We begin with an 89-residue minibinder that rests two of its helices against a DF family (seleno)protein from Actinomycetes, possibly a single domain of that protein.

Here is the target: MLIQVVYFEGCPNWQITHRRLLTALEATGHAGVTVDLVAVGSPEAAAAAGFAGSPTVLVDGRDLFPDAAPVTELACRVYRSPQGLSGSPSPEVLVAALNDLPTAV

And here is the starting design: SMIERIINELMKRIDEKAIKKYGEKLTESDKENVKRVMREYLEFELEEEEKKDPERAEEYMESEESKEKYFEAFSNFLKAMLKVKKREQ

The two are predicted to dock like this:
Amino acid sequence: MLIQVVYFEGCPNWQITHRRLLTALEATGHAGVTVDLVAVGSPEAAAAAGFAGSPTVLVDGRDLFPDAAPVTELACRVYRSPQGLSGSPSPEVLVAALNDLPTAV
Amino acid sequence: SMIERIINELMKRIDEKAIKKYGEKLTESDKENVKRVMREYLEFELEEEEKKDPERAEEYMESEESKEKYFEAFSNFLKAMLKVKKREQ
Repeated sequence: MLIQVVYFEGCPNWQITHRRLLTALEATGHAGVTVDLVAVGSPEAAAAAGFAGSPTVLVDGRDLFPDAAPVTELACRVYRSPQGLSGSPSPEVLVAALNDLPTAV
Repeated sequence: SMIERIINELMKRIDEKAIKKYGEKLTESDKENVKRVMREYLEFELEEEEKKDPERAEEYMESEESKEKYFEAFSNFLKAMLKVKKREQ
């Protein structure tokens, strides 16, 4: 399983997303899974990386939140949480999404 | 607290930018969303800066250079948030 955080440095909260993702992987039985950080600095790099706004979380090249539309401009992504809109998926949202992934036998 | 001081200062600038650049007066819900992003970002930044230099972390974060960096990031989030609101119309 390959997990990536694709981000634009000009947007907030990609670092806290990385931290939250590592914690959620531990909590969901994916301990030891590494997370790659992928910076994008151009529309071409964003398109090639599967970017849907910063930060984007990919699992094996697929957006963890599949209702996202591709975004080629270097823009921030808006996440919904129980508290409202945010710049990062909440820990609860990450845990729920990771628990929906197939588990290796 | 230092983080709340920075949030209050930058939120005023964000309110002004929303009106001047986007013609939008932020609702209280909008402000709470932006403040949530600010708090999350600044709390993370403080933890990281305290690892580097616990005695100077707050001085570094309250510098004008740091606050301009934060304002640019929060401005980018503001733009994204306003786009989402318009799509929901």

Every structure and binding outcome we discuss is a computational estimate, and none has been measured.

Let's follow the binder's second helix first. Its N33 and R36 hydrogen bond to the backbone of target L85, and R36 also reaches the backbone of target Q83. Binder V37 and Y41 lie against target P12, while binder E40 forms a salt bridge with target R20. Further along, binder F44 covers target Q15, I16 and R19, and binder E47 and E48 both pair with that arginine.

On the fourth helix, binder A73 and F77 also meet target P12, binder N76 hydrogen bonds to the backbone of target G10, and binder A80 and V84 touch target C76 and V78, respectively. Salt bridges join binder K83 to target E73 and binder E88 to target R80.

This is our first baseline, the best design so far, against which a mutant is judged.

## Mutant 1: positions 47 and 88

We change E to D at position 47 and E to L at position 88, and the modelled interface holds steady. The shorter aspartate still forms a salt bridge with target R19. The leucine gives up the salt bridge with target R80 and only grazes that residue, which suggests this charge pair contributes little. We keep the starting design.

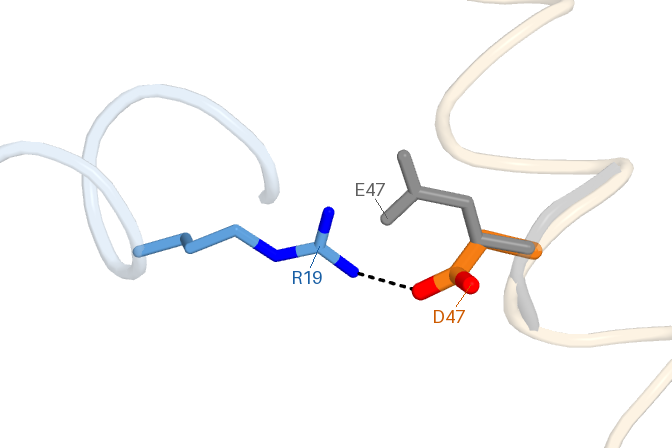
E to D at binder position 47, with the old side chain in gray, the new one in orange and target R19 in blue. Dashes in these pictures mark polar contacts in a single prediction; the text follows the consensus of the predictions, so the two can differ.

## Mutant 2: position 48

Replacing E with K at position 48 leaves predicted binding about the same. The glutamate paired with target R19, whereas the lysine lies against target Q15 and hydrogen bonds to it. Elsewhere, binder K79 gains a salt bridge with target E73, and binder V37 loses touch with target P12. The gains may offset the losses, or the original pair may matter little. The baseline stays.

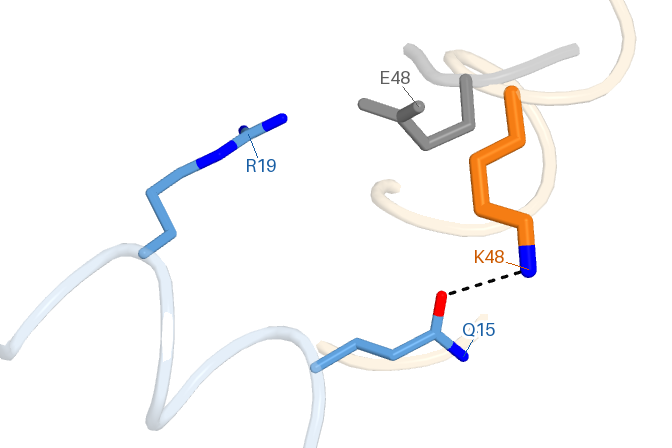
E to K at binder position 48, beside target Q15 and R19.

## Mutant 3: position 44

Next is F to T at position 44, which makes no appreciable difference to the modelled interface. The ring spanned target Q15, I16 and R19, and the small, polar threonine reaches only Q15, while binder E40 picks up contact with target I16. An aromatic ring appears to be optional here, but the replacement is not carried forward.

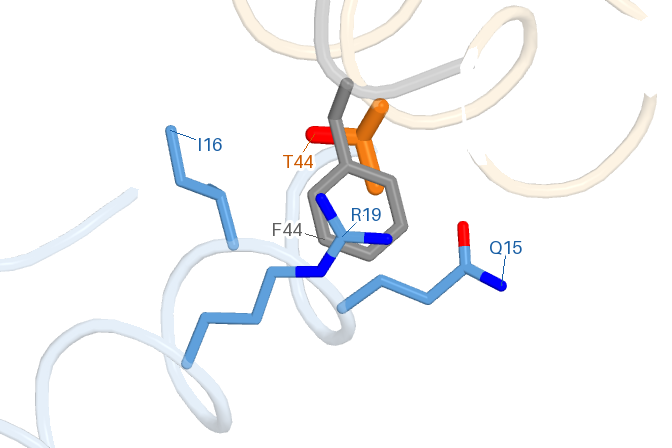
F to T at binder position 44, with target Q15, I16 and R19.

## Mutant 4: positions 36 and 80

Together, R to M at position 36 and A to M at position 80 are predicted to impair binding. Methionine at 36 touches target Q83 and S86, but it cannot donate the hydrogen bonds that arginine made to the backbone of target Q83 and L85. Methionine at 80 keeps the alanine's contact with target C76 and adds target A75. Among the more distant changes, binder E48 loses its salt bridge with target R19.

Lost hydrogen bonds and added bulk are both plausible causes, and this mutant cannot separate them. We keep neither replacement.

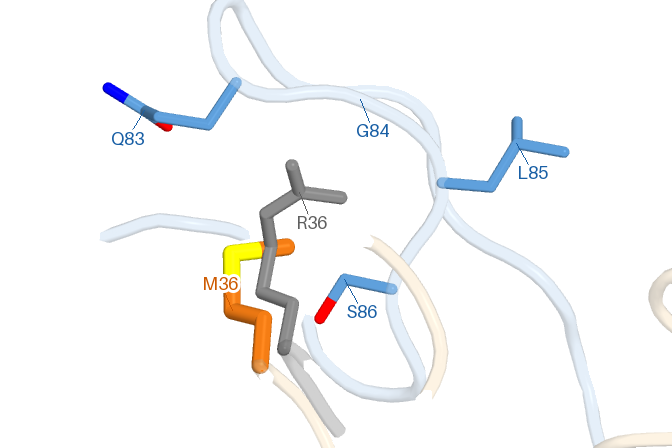
R to M at binder position 36, alongside target Q83, G84, L85 and S86.

## Mutant 5: positions 37 and 80

With V to W at position 37 and A to R at position 80, the modelled interface deteriorates sharply. The valine sat against target P12 and S86. Tryptophan meets target P12, N13 and G87, with a hydrogen bond to N13. The new arginine extends beyond target C76 to V71 and V78, and binder F77 comes away from target P12.

Notice that both new side chains touch more of the target than the old ones did. They may be too large for these close-fitting sites and disturb the surrounding packing, though we cannot say how much each contributes. The baseline is unchanged.

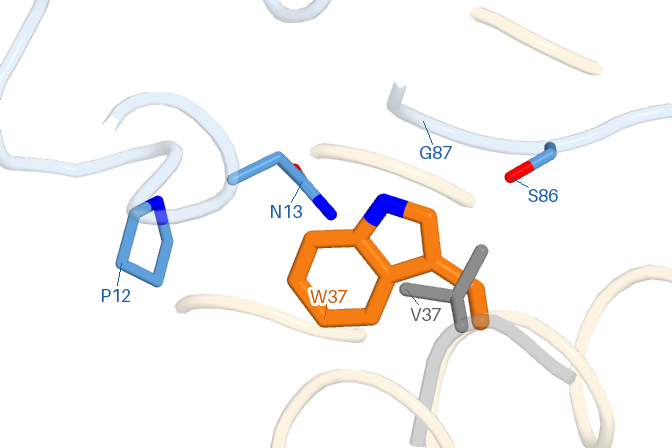
V to W at binder position 37, among target P12, N13, S86 and G87.

## Mutant 6: position 80

On its own, A to V at position 80 is predicted to diminish binding. Valine retains the contact with target C76 and adds target V78, but across the interface binder V37 leaves target P12 and binder E48 separates from target R19.

Perhaps even this modest, branched side chain shifts how the binder sits. A need for a small residue here would also fit the methionine and arginine mutants. The alanine stays.

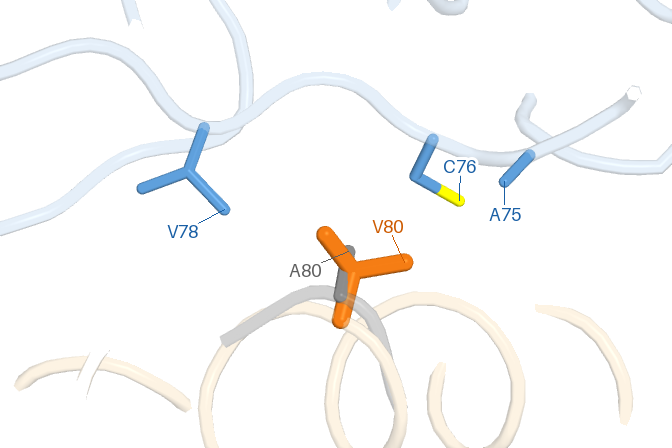
A to V at binder position 80, facing target A75, C76 and V78.

## Mutant 7: positions 73 and 77

With A to K at position 73 and F to W at position 77, the modelled interface improves. The alanine touched only target P12. Lysine runs along target G10, C11 and P12, forms a salt bridge with target E9 and hydrogen bonds to its backbone. Tryptophan preserves the phenylalanine's contacts with target P12, S86 and G87 and extends to target V78 and L85. Binder E40 also gains contact with target I16, and binder K79 pairs with target E73.

Lysine seems to suit this loop because it offers a long nonpolar stem and a charged tip, while the broader ring probably fills available hydrophobic space. The two arrived together, so the credit belongs to the pair, and both enter the new baseline.

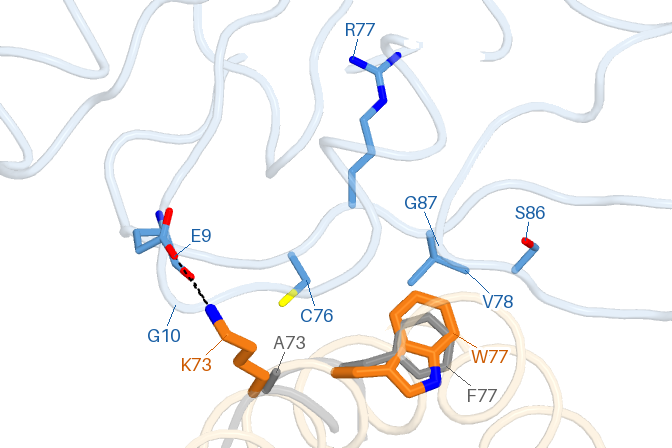
A to K at binder position 73 and F to W at position 77, with target E9, G10, C76, R77, V78, S86 and G87.

## Mutant 8: positions 44 and 88

Now we make F to W at position 44 and E to L at position 88, and predicted binding is level with the new baseline. Despite its size, tryptophan touches only target Q15, giving up I16 and R19. Leucine again removes the salt bridge with target R80.

Elsewhere, binder M81 and V84 settle against target L85, and binder Y41 against target Q15, while binder N33 and R36 each lose a hydrogen bond to the target backbone. These shifts may cancel out. Neither replacement is retained.

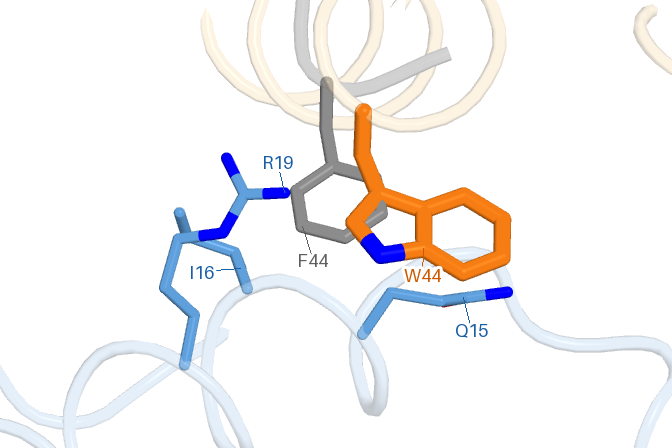
F to W at binder position 44, near target Q15, I16 and R19.

## Mutant 9: position 37

Changing V to L at position 37 is predicted to impair binding. Valine touched both target P12 and S86, and leucine keeps only S86. Binder E40 also loses target I16, although binder V84 gains target L85. The compact valine likely fits beside the proline in a way that larger side chains do not, a reading consistent with the earlier tryptophan. We stay with valine.

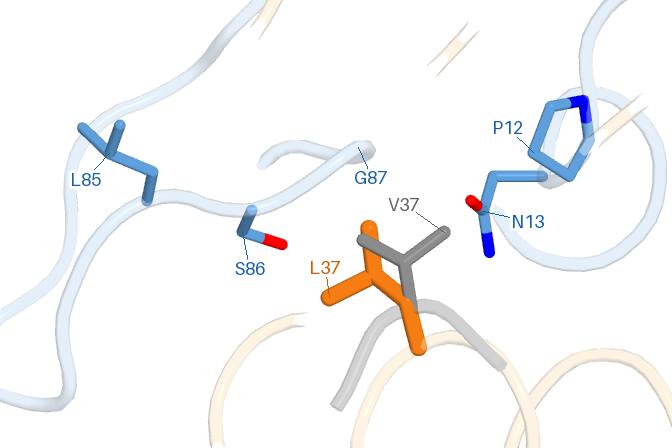
V to L at binder position 37, with target P12, N13, L85, S86 and G87.

## Mutant 10: position 33

The replacement of N with D at position 33 has little effect on predicted binding. Aspartate has nearly the same shape as asparagine, and in the model it preserves both the packing against target L85 and the hydrogen bond to its backbone. Binder E40 slips off target I16 at no evident cost. The baseline keeps its asparagine.

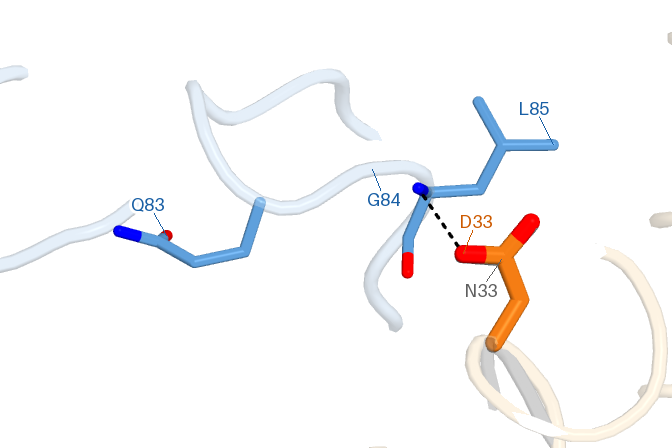
N to D at binder position 33, next to target Q83, G84 and L85.

## Mutant 11: position 44

When we change F to L at position 44, the modelled interface is about as good as before. Leucine covers target Q15, I16 and R19 as the ring did, so an aliphatic side chain seems sufficient. Binder M81 gains target L85, while binder V37 loses target S86 and binder E40 loses target I16. We continue with the same baseline.

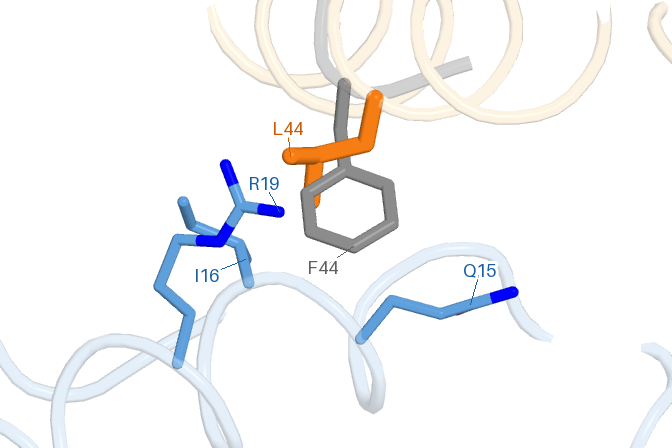
F to L at binder position 44, against target Q15, I16 and R19.

## Mutant 12: position 45

Here E to Q at position 45 is predicted to neither boost nor diminish binding. The glutamate only brushed target Q15, and glutamine makes a hydrogen bond to it. Such a bond can be worth little when water would satisfy both partners equally well, which may be the case here. The replacement is left behind.

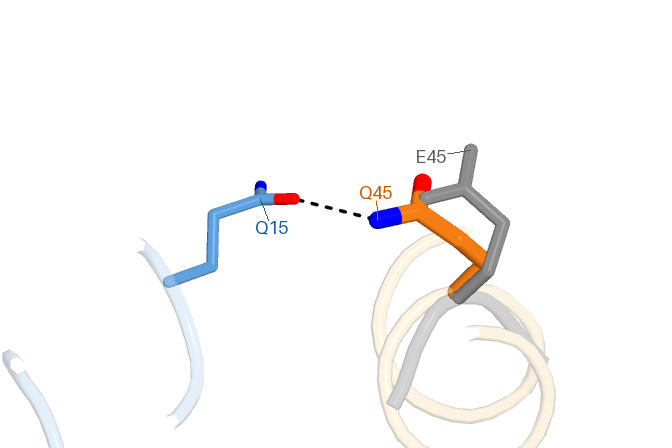
E to Q at binder position 45, with target Q15.

## Mutant 13: position 79

After K to S at position 79, predicted binding is essentially unchanged. The lysine formed a salt bridge with target E73, whereas serine makes no lasting contact with the target. Binder E40 also loses target I16. Here is another charge pair that appears dispensable, though removing it brings no advantage, and the baseline stands.

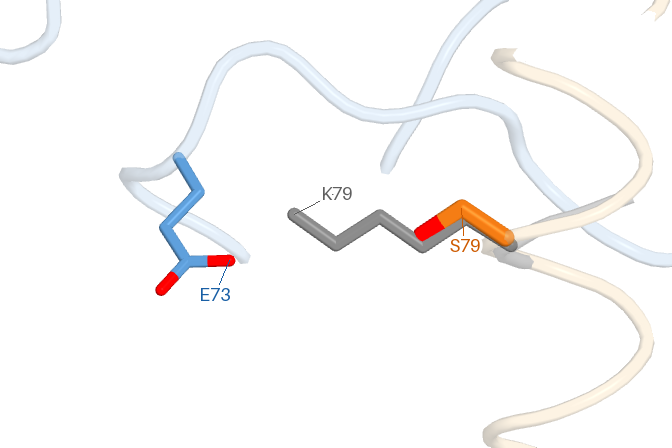
K to S at binder position 79, with target E73.

## Mutant 14: position 33

We change N to Q at position 33, and the modelled interface deteriorates. Glutamine still lies against target L85 but no longer hydrogen bonds to its backbone. Binder E40 loses target I16 too, but that also happened with aspartate, without penalty. Length is the likelier explanation: asparagine and aspartate place their polar groups at a suitable distance, and one extra carbon spoils the geometry. We retain asparagine.

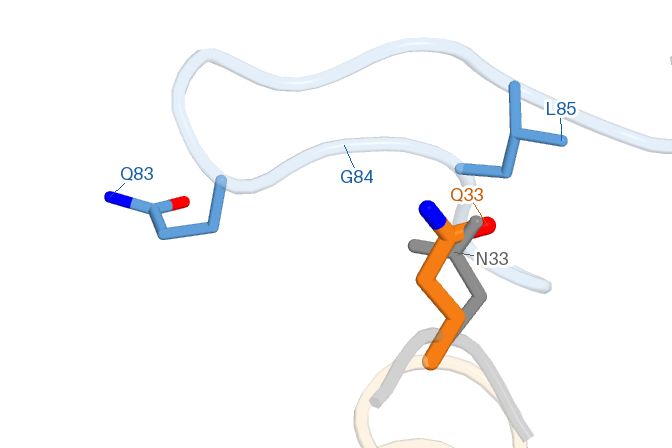
N to Q at binder position 33, beside target Q83, G84 and L85.

## Mutant 15: positions 44 and 88

Combining F to Y at position 44 with E to Q at position 88 leaves predicted binding roughly where it was. Tyrosine reproduces the phenylalanine's contacts with target Q15, I16 and R19. The neutral glutamine loses the salt bridge with target R80 and scarcely reaches it. Both positions again look tolerant, and neither replacement is adopted.

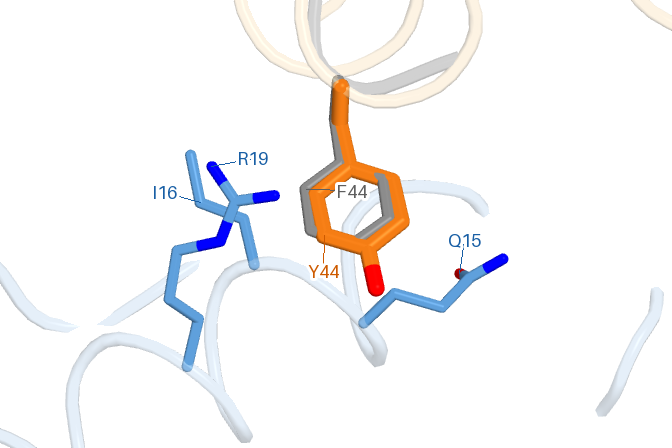
F to Y at binder position 44, alongside target Q15, I16 and R19.

## Mutant 16: position 41

Changing Y to A at position 41 is predicted to boost binding. The tyrosine rested against target P12, while alanine makes only glancing contact with target P12 and N13. The gains appear at other positions: the backbone of binder V37 now hydrogen bonds to target N13, and binder W77 hydrogen bonds to the backbone of target R77. The salt bridge between binder K79 and target E73 disappears.

A reasonable inference is that removing the bulky ring lets its neighbors settle more snugly around the target's loop. This mutant becomes the baseline.

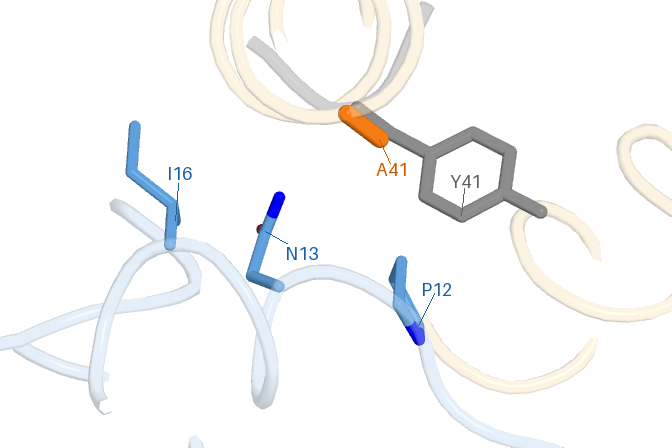
Y to A at binder position 41, with target P12, N13 and I16.

## The resulting design

The best design overall carries A to K at position 73, F to W at position 77 and Y to A at position 41. Its modelled interface is greatly improved over the start and is predicted with confidence.

Here is its sequence: SMIERIINELMKRIDEKAIKKYGEKLTESDKENVKRVMREALEFELEEEEKKDPERAEEYMESEESKEKYFEKFSNWLKAMLKVKKREQ

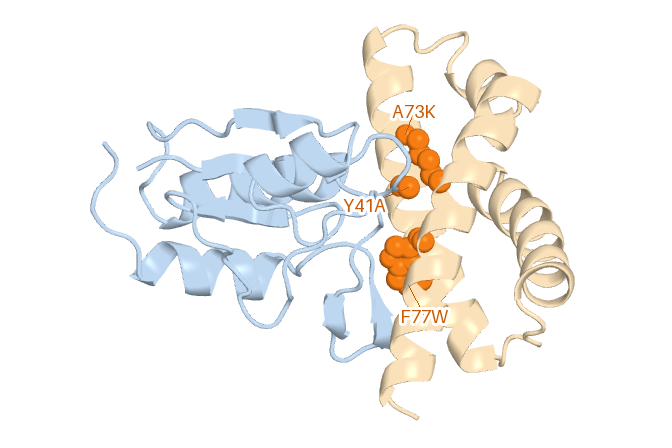
The whole final complex, with the target in pale blue, the binder in pale orange and the side chains that differ from the start as orange spheres.

So what does this target want? The predictions favor a binder that fits closely around target P12 and the neighboring stretch from target Q83 to G87. They favor tryptophan at binder position 77, for broad packing and a hydrogen bond to the target backbone, together with lysine at 73 along target E9 to P12. In the final model that lysine keeps its packing and its bond to the backbone of E9, though not the salt bridge.

Around this pair, the predictions favor small binder side chains: valine at 37 and alanine at 41 and 80. Binder position 33 is best served by a short polar residue that can bond to the backbone of target L85. Arginine at binder position 36 also seems worth keeping, although it was never replaced alone.

There is more freedom at binder position 44, and in the charges at 45, 48, 79 and 88. What the predictions discourage is extra bulk at binder positions 37, 41 and 80, or extra length at 33, even where a larger side chain would touch more of the target.